# Fitting a minibinder to pyrimidine dimer DNA glycosylase

This site on pyrimidine dimer DNA glycosylase posed a problem of mixed chemistry. Leucine, valine and methionine lay along a helix among histidines and charged residues, with polar loops nearby. A binder had to cover the nonpolar surface while leaving the polar groups either a partner or access to water.

Target sequence: MRMWMVNPRVMCRQHLLGEHVEIHMLIGAIGRGKSVRGYLEKGLLEVHSLYSRHEELVEEMKRRGYCHRSDVEEKWRTVEKLGAIDRKKSLEELAKRCPRCKRRISENRN

Starting binder, 66 residues: MSIREELERLVEKGDVEAVVDFVVKHFGLSEDKRRQFLEMFDQFDDDFRQELMKKMSEIFNEYYEQ

In silico complex, binder last:
Amino acid sequence: MRMWMVNPRVMCRQHLLGEHVEIHMLIGAIGRGKSVRGYLEKGLLEVHSLYSRHEELVEEMKRRGYCHRSDVEEKWRTVEKLGAIDRKKSLEELAKRCPRCKRRISENRN
Amino acid sequence: MSIREELERLVEKGDVEAVVDFVVKHFGLSEDKRRQFLEMFDQFDDDFRQELMKKMSEIFNEYYEQ
């Protein structure tokens, strides 16, 4: 599991939907008091950004015509800062692992 | 049996590997994603694994309700 935190428009369908489901799984784990320390230590989770990232993903899913009904509770809008994601490193890793995302990233440049 | 009904049946059995395999196959996900999901489920106790599988199933089924 991880948050990519890159521009959703550069994500292929599998990575876009994958991050969306993984955000719900991270929220579920944190809400149940389960440890997420491994994700925090690896720079894969930013707890205070879960709500806003979910909203960004949903907006792109709607733009593409993907079905969505799973909402995130409003209480996640204002949670304590915990974790940090290096968005530049995240974008580089996404392009390295996924040819579809790499192509979309290059097309998004002027 | 529909894709939704089959996935729900696998979740009810509590077979994490079968649920992950079904999702990976049906969504065309990579072996790296399969391994990541299995590792994620290994971190949690049985009760939470069951809840998490149910949530995953609900979200994946949403993607096909159009």
């Amino acid at each position: 599991m991880r948050m990519w935190m890159v521009n959703p428009r550069v994500m292929c369908r599998q990575h876009l939907l994958g991050e969306h489901v993984e955000i719900h799984m991270l929220i579920g784990a944190i809400g149940r008091g389960k440890s997420v320390r491994g994700y925090l230590e690896k720079g894969l989770l930013e707890v205070h950004s879960l709500y806003s990232r979910h909203e960004e993903l949903v907006e792109e899913m709607k733009r593409r015509g993907y079905c969505h009904r799973s909402d995130v509770e409003e209480k996640w809008r204002t949670v304590e800062k915990l974790g940090a994601i290096d968005r530049k490193k995240s974008l580089e890793e996404l392009a390295k692992r996924c040819p579809r995302c790499k192509r979309r990233i290059s097309e998004n440049r002027n | 049996m529909s894709i939704r009904e089959e996935l729900e049946r696998l979740v009810e059995k509590g077979d994490v590997e079968a649920v992950v395999d079904f999702v990976v196959k049906h969504f065309g996900l990579s072996e790296d994603k399969r391994r990541q999901f299995l590792e994620m489920f290994d971190q949690f106790d049985d009760d939470f694994r069951q809840e998490l599988m149910k949530k995953m199933s609900e979200i994946f089924n949403e993607y096909y309700e159009q």

All structures and outcomes here were computational predictions, and none was checked by experiment. The starting binder met the target mainly through its third and fourth helices. It served as the first lead, and each design was made from, and compared with, the current lead.

1. With L to F at position 29 and D to Y at position 32, predicted binding went up sharply. In a binder loop, L29 had rested against target Q14, and F29 also covered target G18, where the absence of a side chain can leave room for a ring. On helix 3, D32 had lacked a steady partner, whereas Y32 lay against target R97. Neither mutation could be credited alone, and both were carried forward.

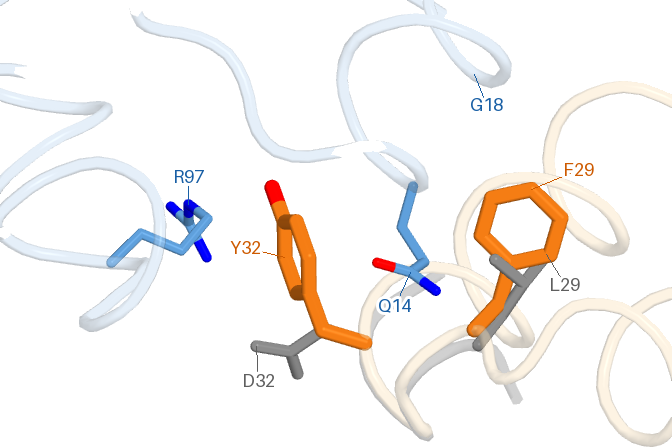
L to F at position 29 and D to Y at position 32, with old side chains gray, new ones orange, and target Q14, G18 and R97 blue. These views use one predicted model apiece and draw its polar contacts as dashes; the text counts only contacts that most of the models share.

2. Carrying Y to F at position 63, the design was predicted to bind more weakly than the current lead. On helix 4, Y63 had hydrogen-bonded to target H20 and the backbone of target L17, and also touched target M61. F63 kept only nonpolar contact with target L17, suggesting that the hydroxyl helped seat the ring. Tyrosine stayed.

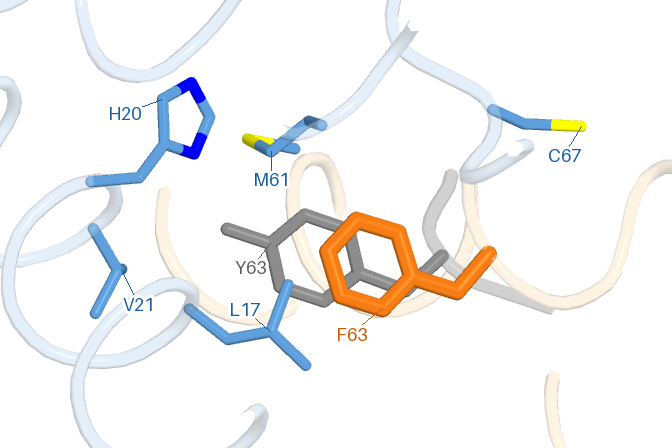
Y to F at position 63, with target L17, H20 and M61.

3. The mutation M to V at position 40 was computed to be detrimental to binding and was dropped. From helix 3, V40 still met target M1 and M25, although binder Q43 and K55 lost packing against target Y39 and M25, respectively. The shorter, branched valine may have filled the space less well.

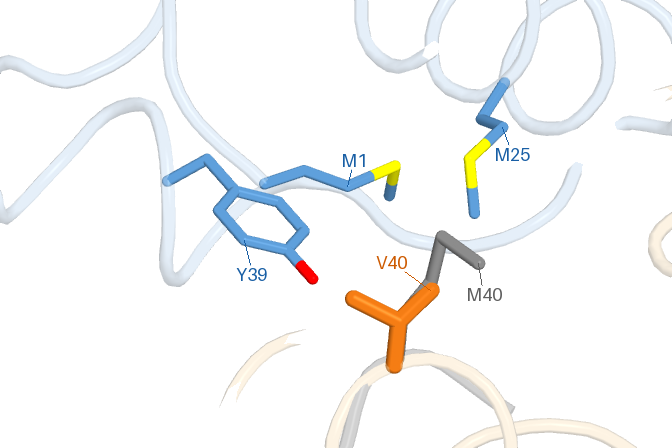
M to V at position 40, with target M1, M25 and Y39.

4. Changing K to Q at position 33 rendered the modelled binder stickier toward the target. This helix 3 residue exchanged a salt bridge with target E22 for a hydrogen bond to the backbone of target Q14 and contact with target Q14 and H15. A neutral amide costs less to remove from water than a charge, which may have favored the exchange. This design became the current lead.

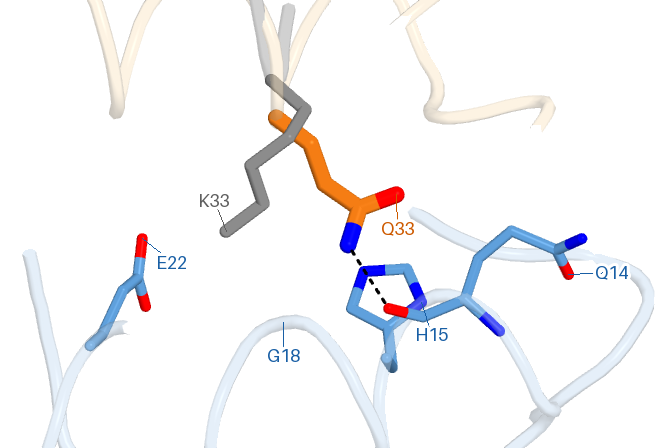
K to Q at position 33, with target Q14, H15 and E22.

5. When Y to F at position 63 was applied to this new lead, predicted binding went down. F63 touched target L17 and Y66, but again gave up the hydrogen bonds to target H20 and the target L17 backbone. The same result in a different background strengthened the case for the hydroxyl, and Y63 was retained.

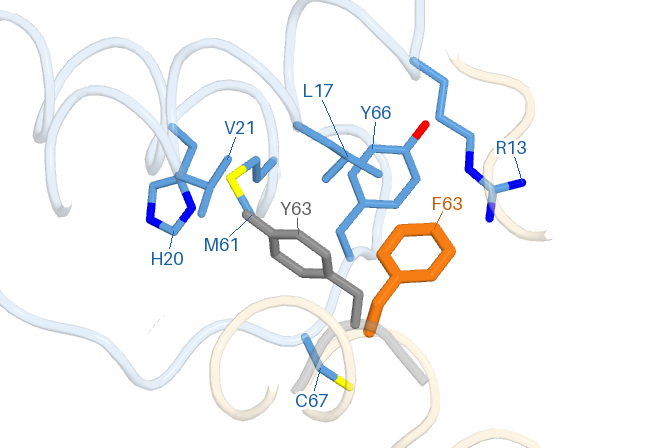
Y to F at position 63, with target L17, H20, M61 and Y66.

6. With M to F at position 40, the design was expected to be a stronger binder than the current lead. F40 preserved the contacts with target M1 and M25 and extended to target Y39. A broad, rigid ring plausibly suited this patch of methionines and an aromatic neighbor. Binder F29 also gained contact with target L17 and G18, and the design took over as the current lead.

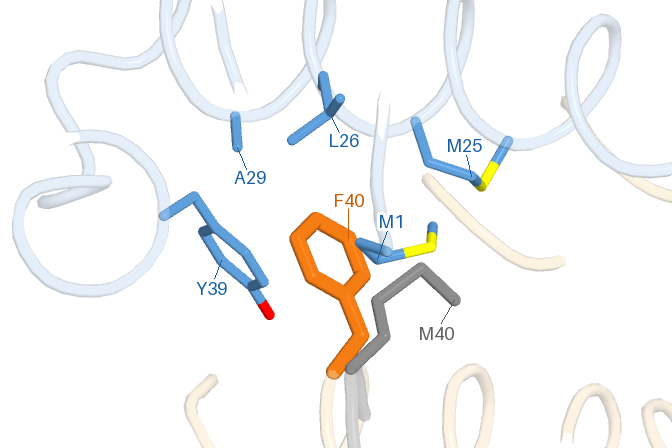
M to F at position 40, with target M1, M25 and Y39.

7. Together, F to M at position 27 and E to L at position 65 were predicted to be neutral for binding. On helix 2, M27 still lay against target L17 but lacked the backbone hydrogen bond from F27 to target R13. Near the binder's C terminus, L65 gave up a salt bridge to target R69 and only grazed target C67. Binder Y63 regained its earlier hydrogen bonds, perhaps offsetting these losses. Neither mutation was kept.

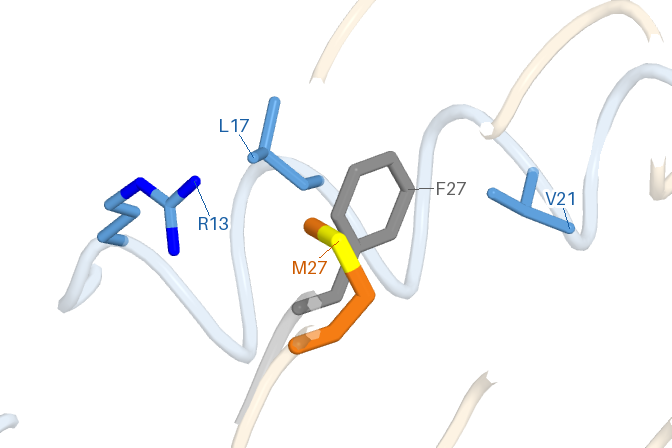
F to M at position 27, with target R13, L17 and V21.

8. Changing E to T at position 51 left the modelled binder about as sticky as before. On helix 4, E51 had formed a salt bridge with target R32, which the shorter threonine scarcely reached. Ion pairs often contribute little where water competes for them, as may have happened here. The current lead stood.

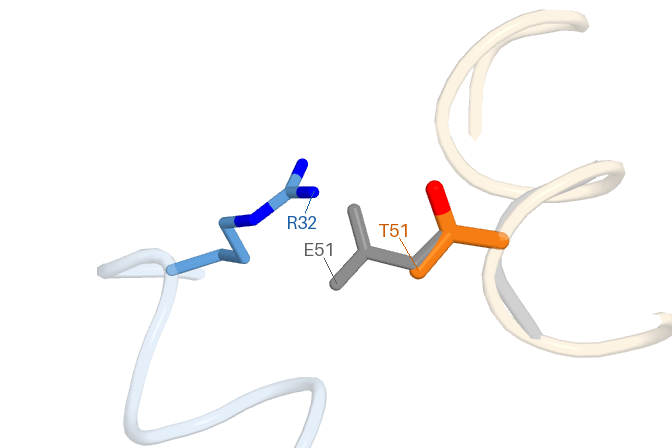
E to T at position 51, with target R32.

9. When F to Q at position 27 was applied, predicted binding stayed flat. F27 had leaned on target L17 and bonded through its backbone to target R13, while Q27 merely brushed target R13, Q14 and L17. The ring seemed dispensable, though new contacts elsewhere, including binder F41 with target M25, may have compensated. The mutation was not adopted.

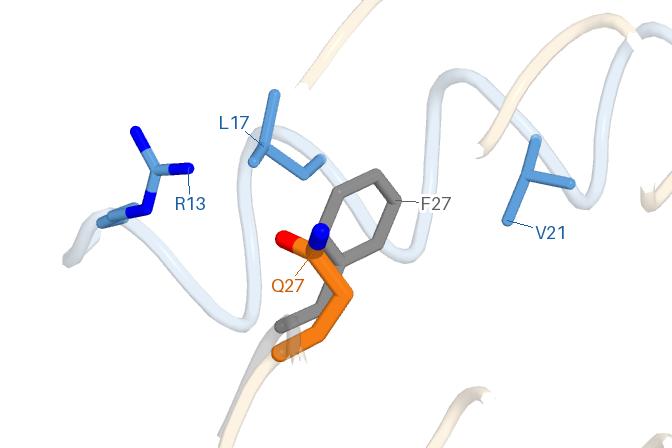
F to Q at position 27, with target R13, L17 and V21.

10. Carrying F to Y at position 27 and F to L at position 44, the design was predicted to bind far more weakly than the current lead and was discarded. Y27 still touched target L17, its backbone hydrogen bond moving from target R13 to Q14. In the loop after helix 3, F44 had lain against target K34, but L44 found no lasting partner. The earlier tolerance at position 27 cast suspicion on L44, although no design isolated it.

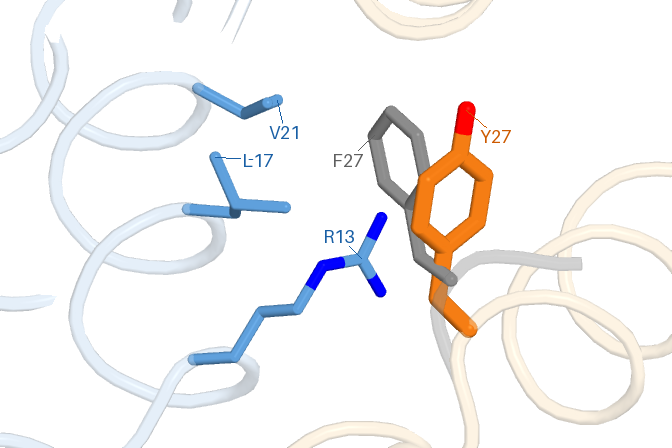
F to Y at position 27, with target R13, L17 and V21.

11. The mutation F to L at position 40 was computed to be highly detrimental to binding. The binder adopted a different pose, with L40 meeting target L17, H20 and V21 instead of target M1, M25 and Y39. Leucine may have lacked the reach or shape to hold the original patch, but the rearrangement made any local explanation uncertain. F40 stayed.

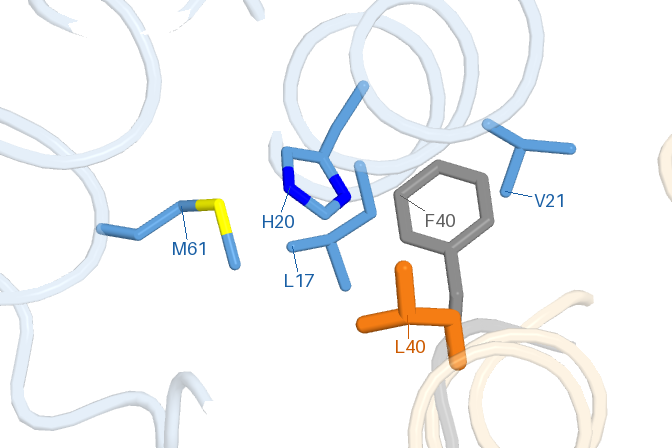
F to L at position 40, with the old binder laid onto the new pose beside target L17, H20 and V21.

12. Changing E to W at position 51 made the modelled binder neither noticeably more nor less sticky. Tryptophan replaced the salt bridge to target R32 with contact against target G28 and R32. Since glutamate, threonine and tryptophan fared alike, this position probably contributed little. The current lead was unchanged.

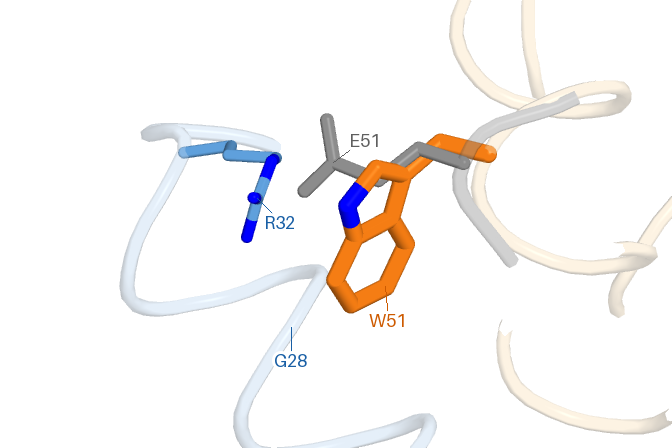
E to W at position 51, with target G28 and R32.

13. With I to N at position 59, predicted binding went down. On helix 4, I59 had nestled against target H20, V21 and H24. N59 lost target H20 and added a hydrogen bond to target S70, which apparently did not repay placing a polar amide against nonpolar target V21. Isoleucine was kept.

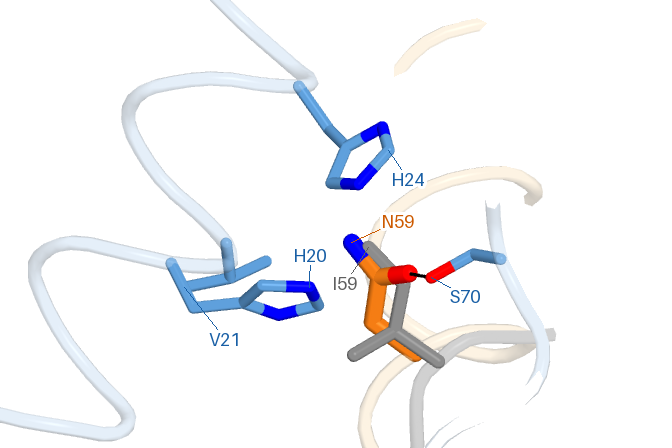
I to N at position 59, with target H20, V21, H24 and S70.

14. Carrying E to Q at position 65, the design was expected to bind much like the current lead, which it did not replace. Q65 rested against target C67 instead of pairing with target R69. As in design 7, the salt bridge at the binder's tail appeared expendable.

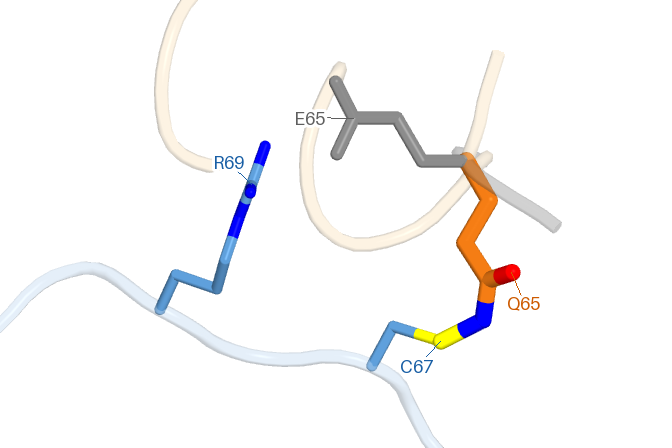
E to Q at position 65, with target C67 and R69.

15. The mutation I to F at position 59 was predicted to be detrimental to binding and was set aside. F59 retained target H20, V21 and H24 and added target S70, so its own contacts did not explain the decline. Binder F27 and F29 both lost contact with target L17, hinting that the bulkier ring disturbed the fit elsewhere.

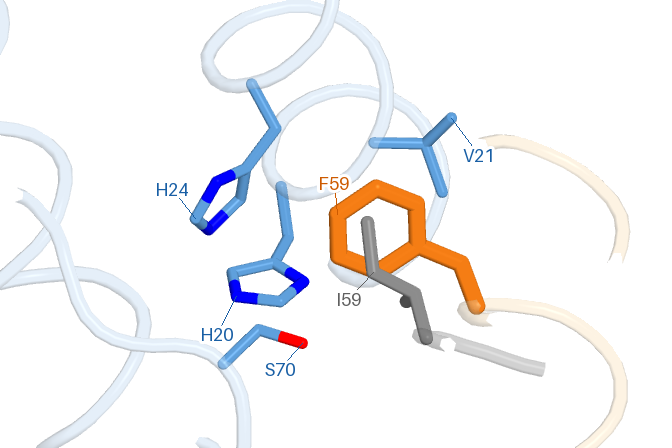
I to F at position 59, with target H20, V21, H24 and S70.

16. Changing F to N at position 29 rendered the modelled binder far less sticky. F29 had covered target Q14, L17 and G18, whereas N29 only skimmed target Q14. Nearby, binder F27 and Q33 lost their hydrogen bonds to target R13 and Q14, respectively. A small polar side chain seemed unable to support this end of the interface, and F29 remained.

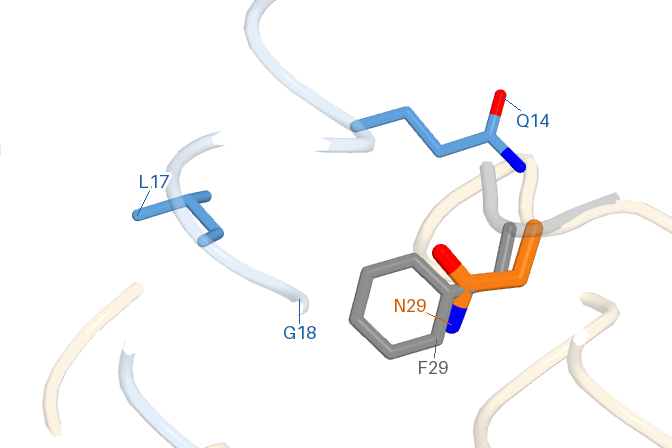
F to N at position 29, with target Q14, L17 and G18.

The best overall was design 6, predicted to bind far better than the start. It carried L to F at position 29, D to Y at position 32, K to Q at position 33 and M to F at position 40.

Final sequence: MSIREELERLVEKGDVEAVVDFVVKHFGFSEYQRRQFLEFFDQFDDDFRQELMKKMSEIFNEYYEQ

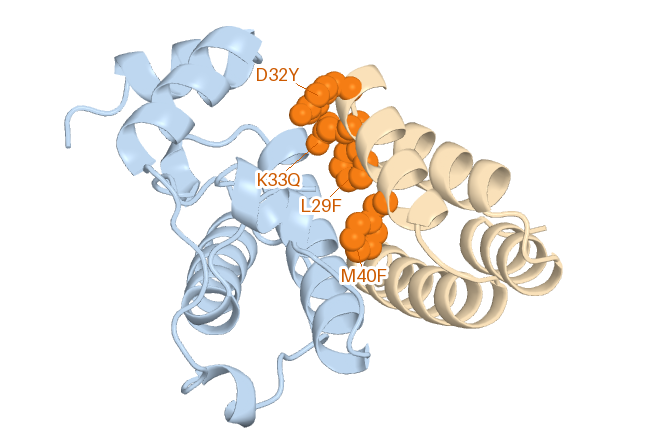
The final complex, with the target pale blue, the binder pale orange and the side chains that differ from the start as orange spheres.

For this target, the predictions favored aromatic rings at binder position 29, over target Q14, L17 and G18, and at position 40, against target M1, M25 and Y39. They preferred glutamine to lysine at position 33 and a medium-sized nonpolar isoleucine at position 59. At position 63 they favored tyrosine, probably for its hydroxyl, although its hydrogen-bond partner varied and was target R13 in the final design. Binder Y32 and F44 belonged to the favored combination, but neither was tested alone.

Positions 51 and 65 tolerated the loss of their salt bridges, and position 27 accepted glutamine, all without gain. The predictions argued against a small polar residue at position 29, branched aliphatic side chains at position 40, a polar or bulky replacement at position 59, and removal of the hydroxyl at position 63.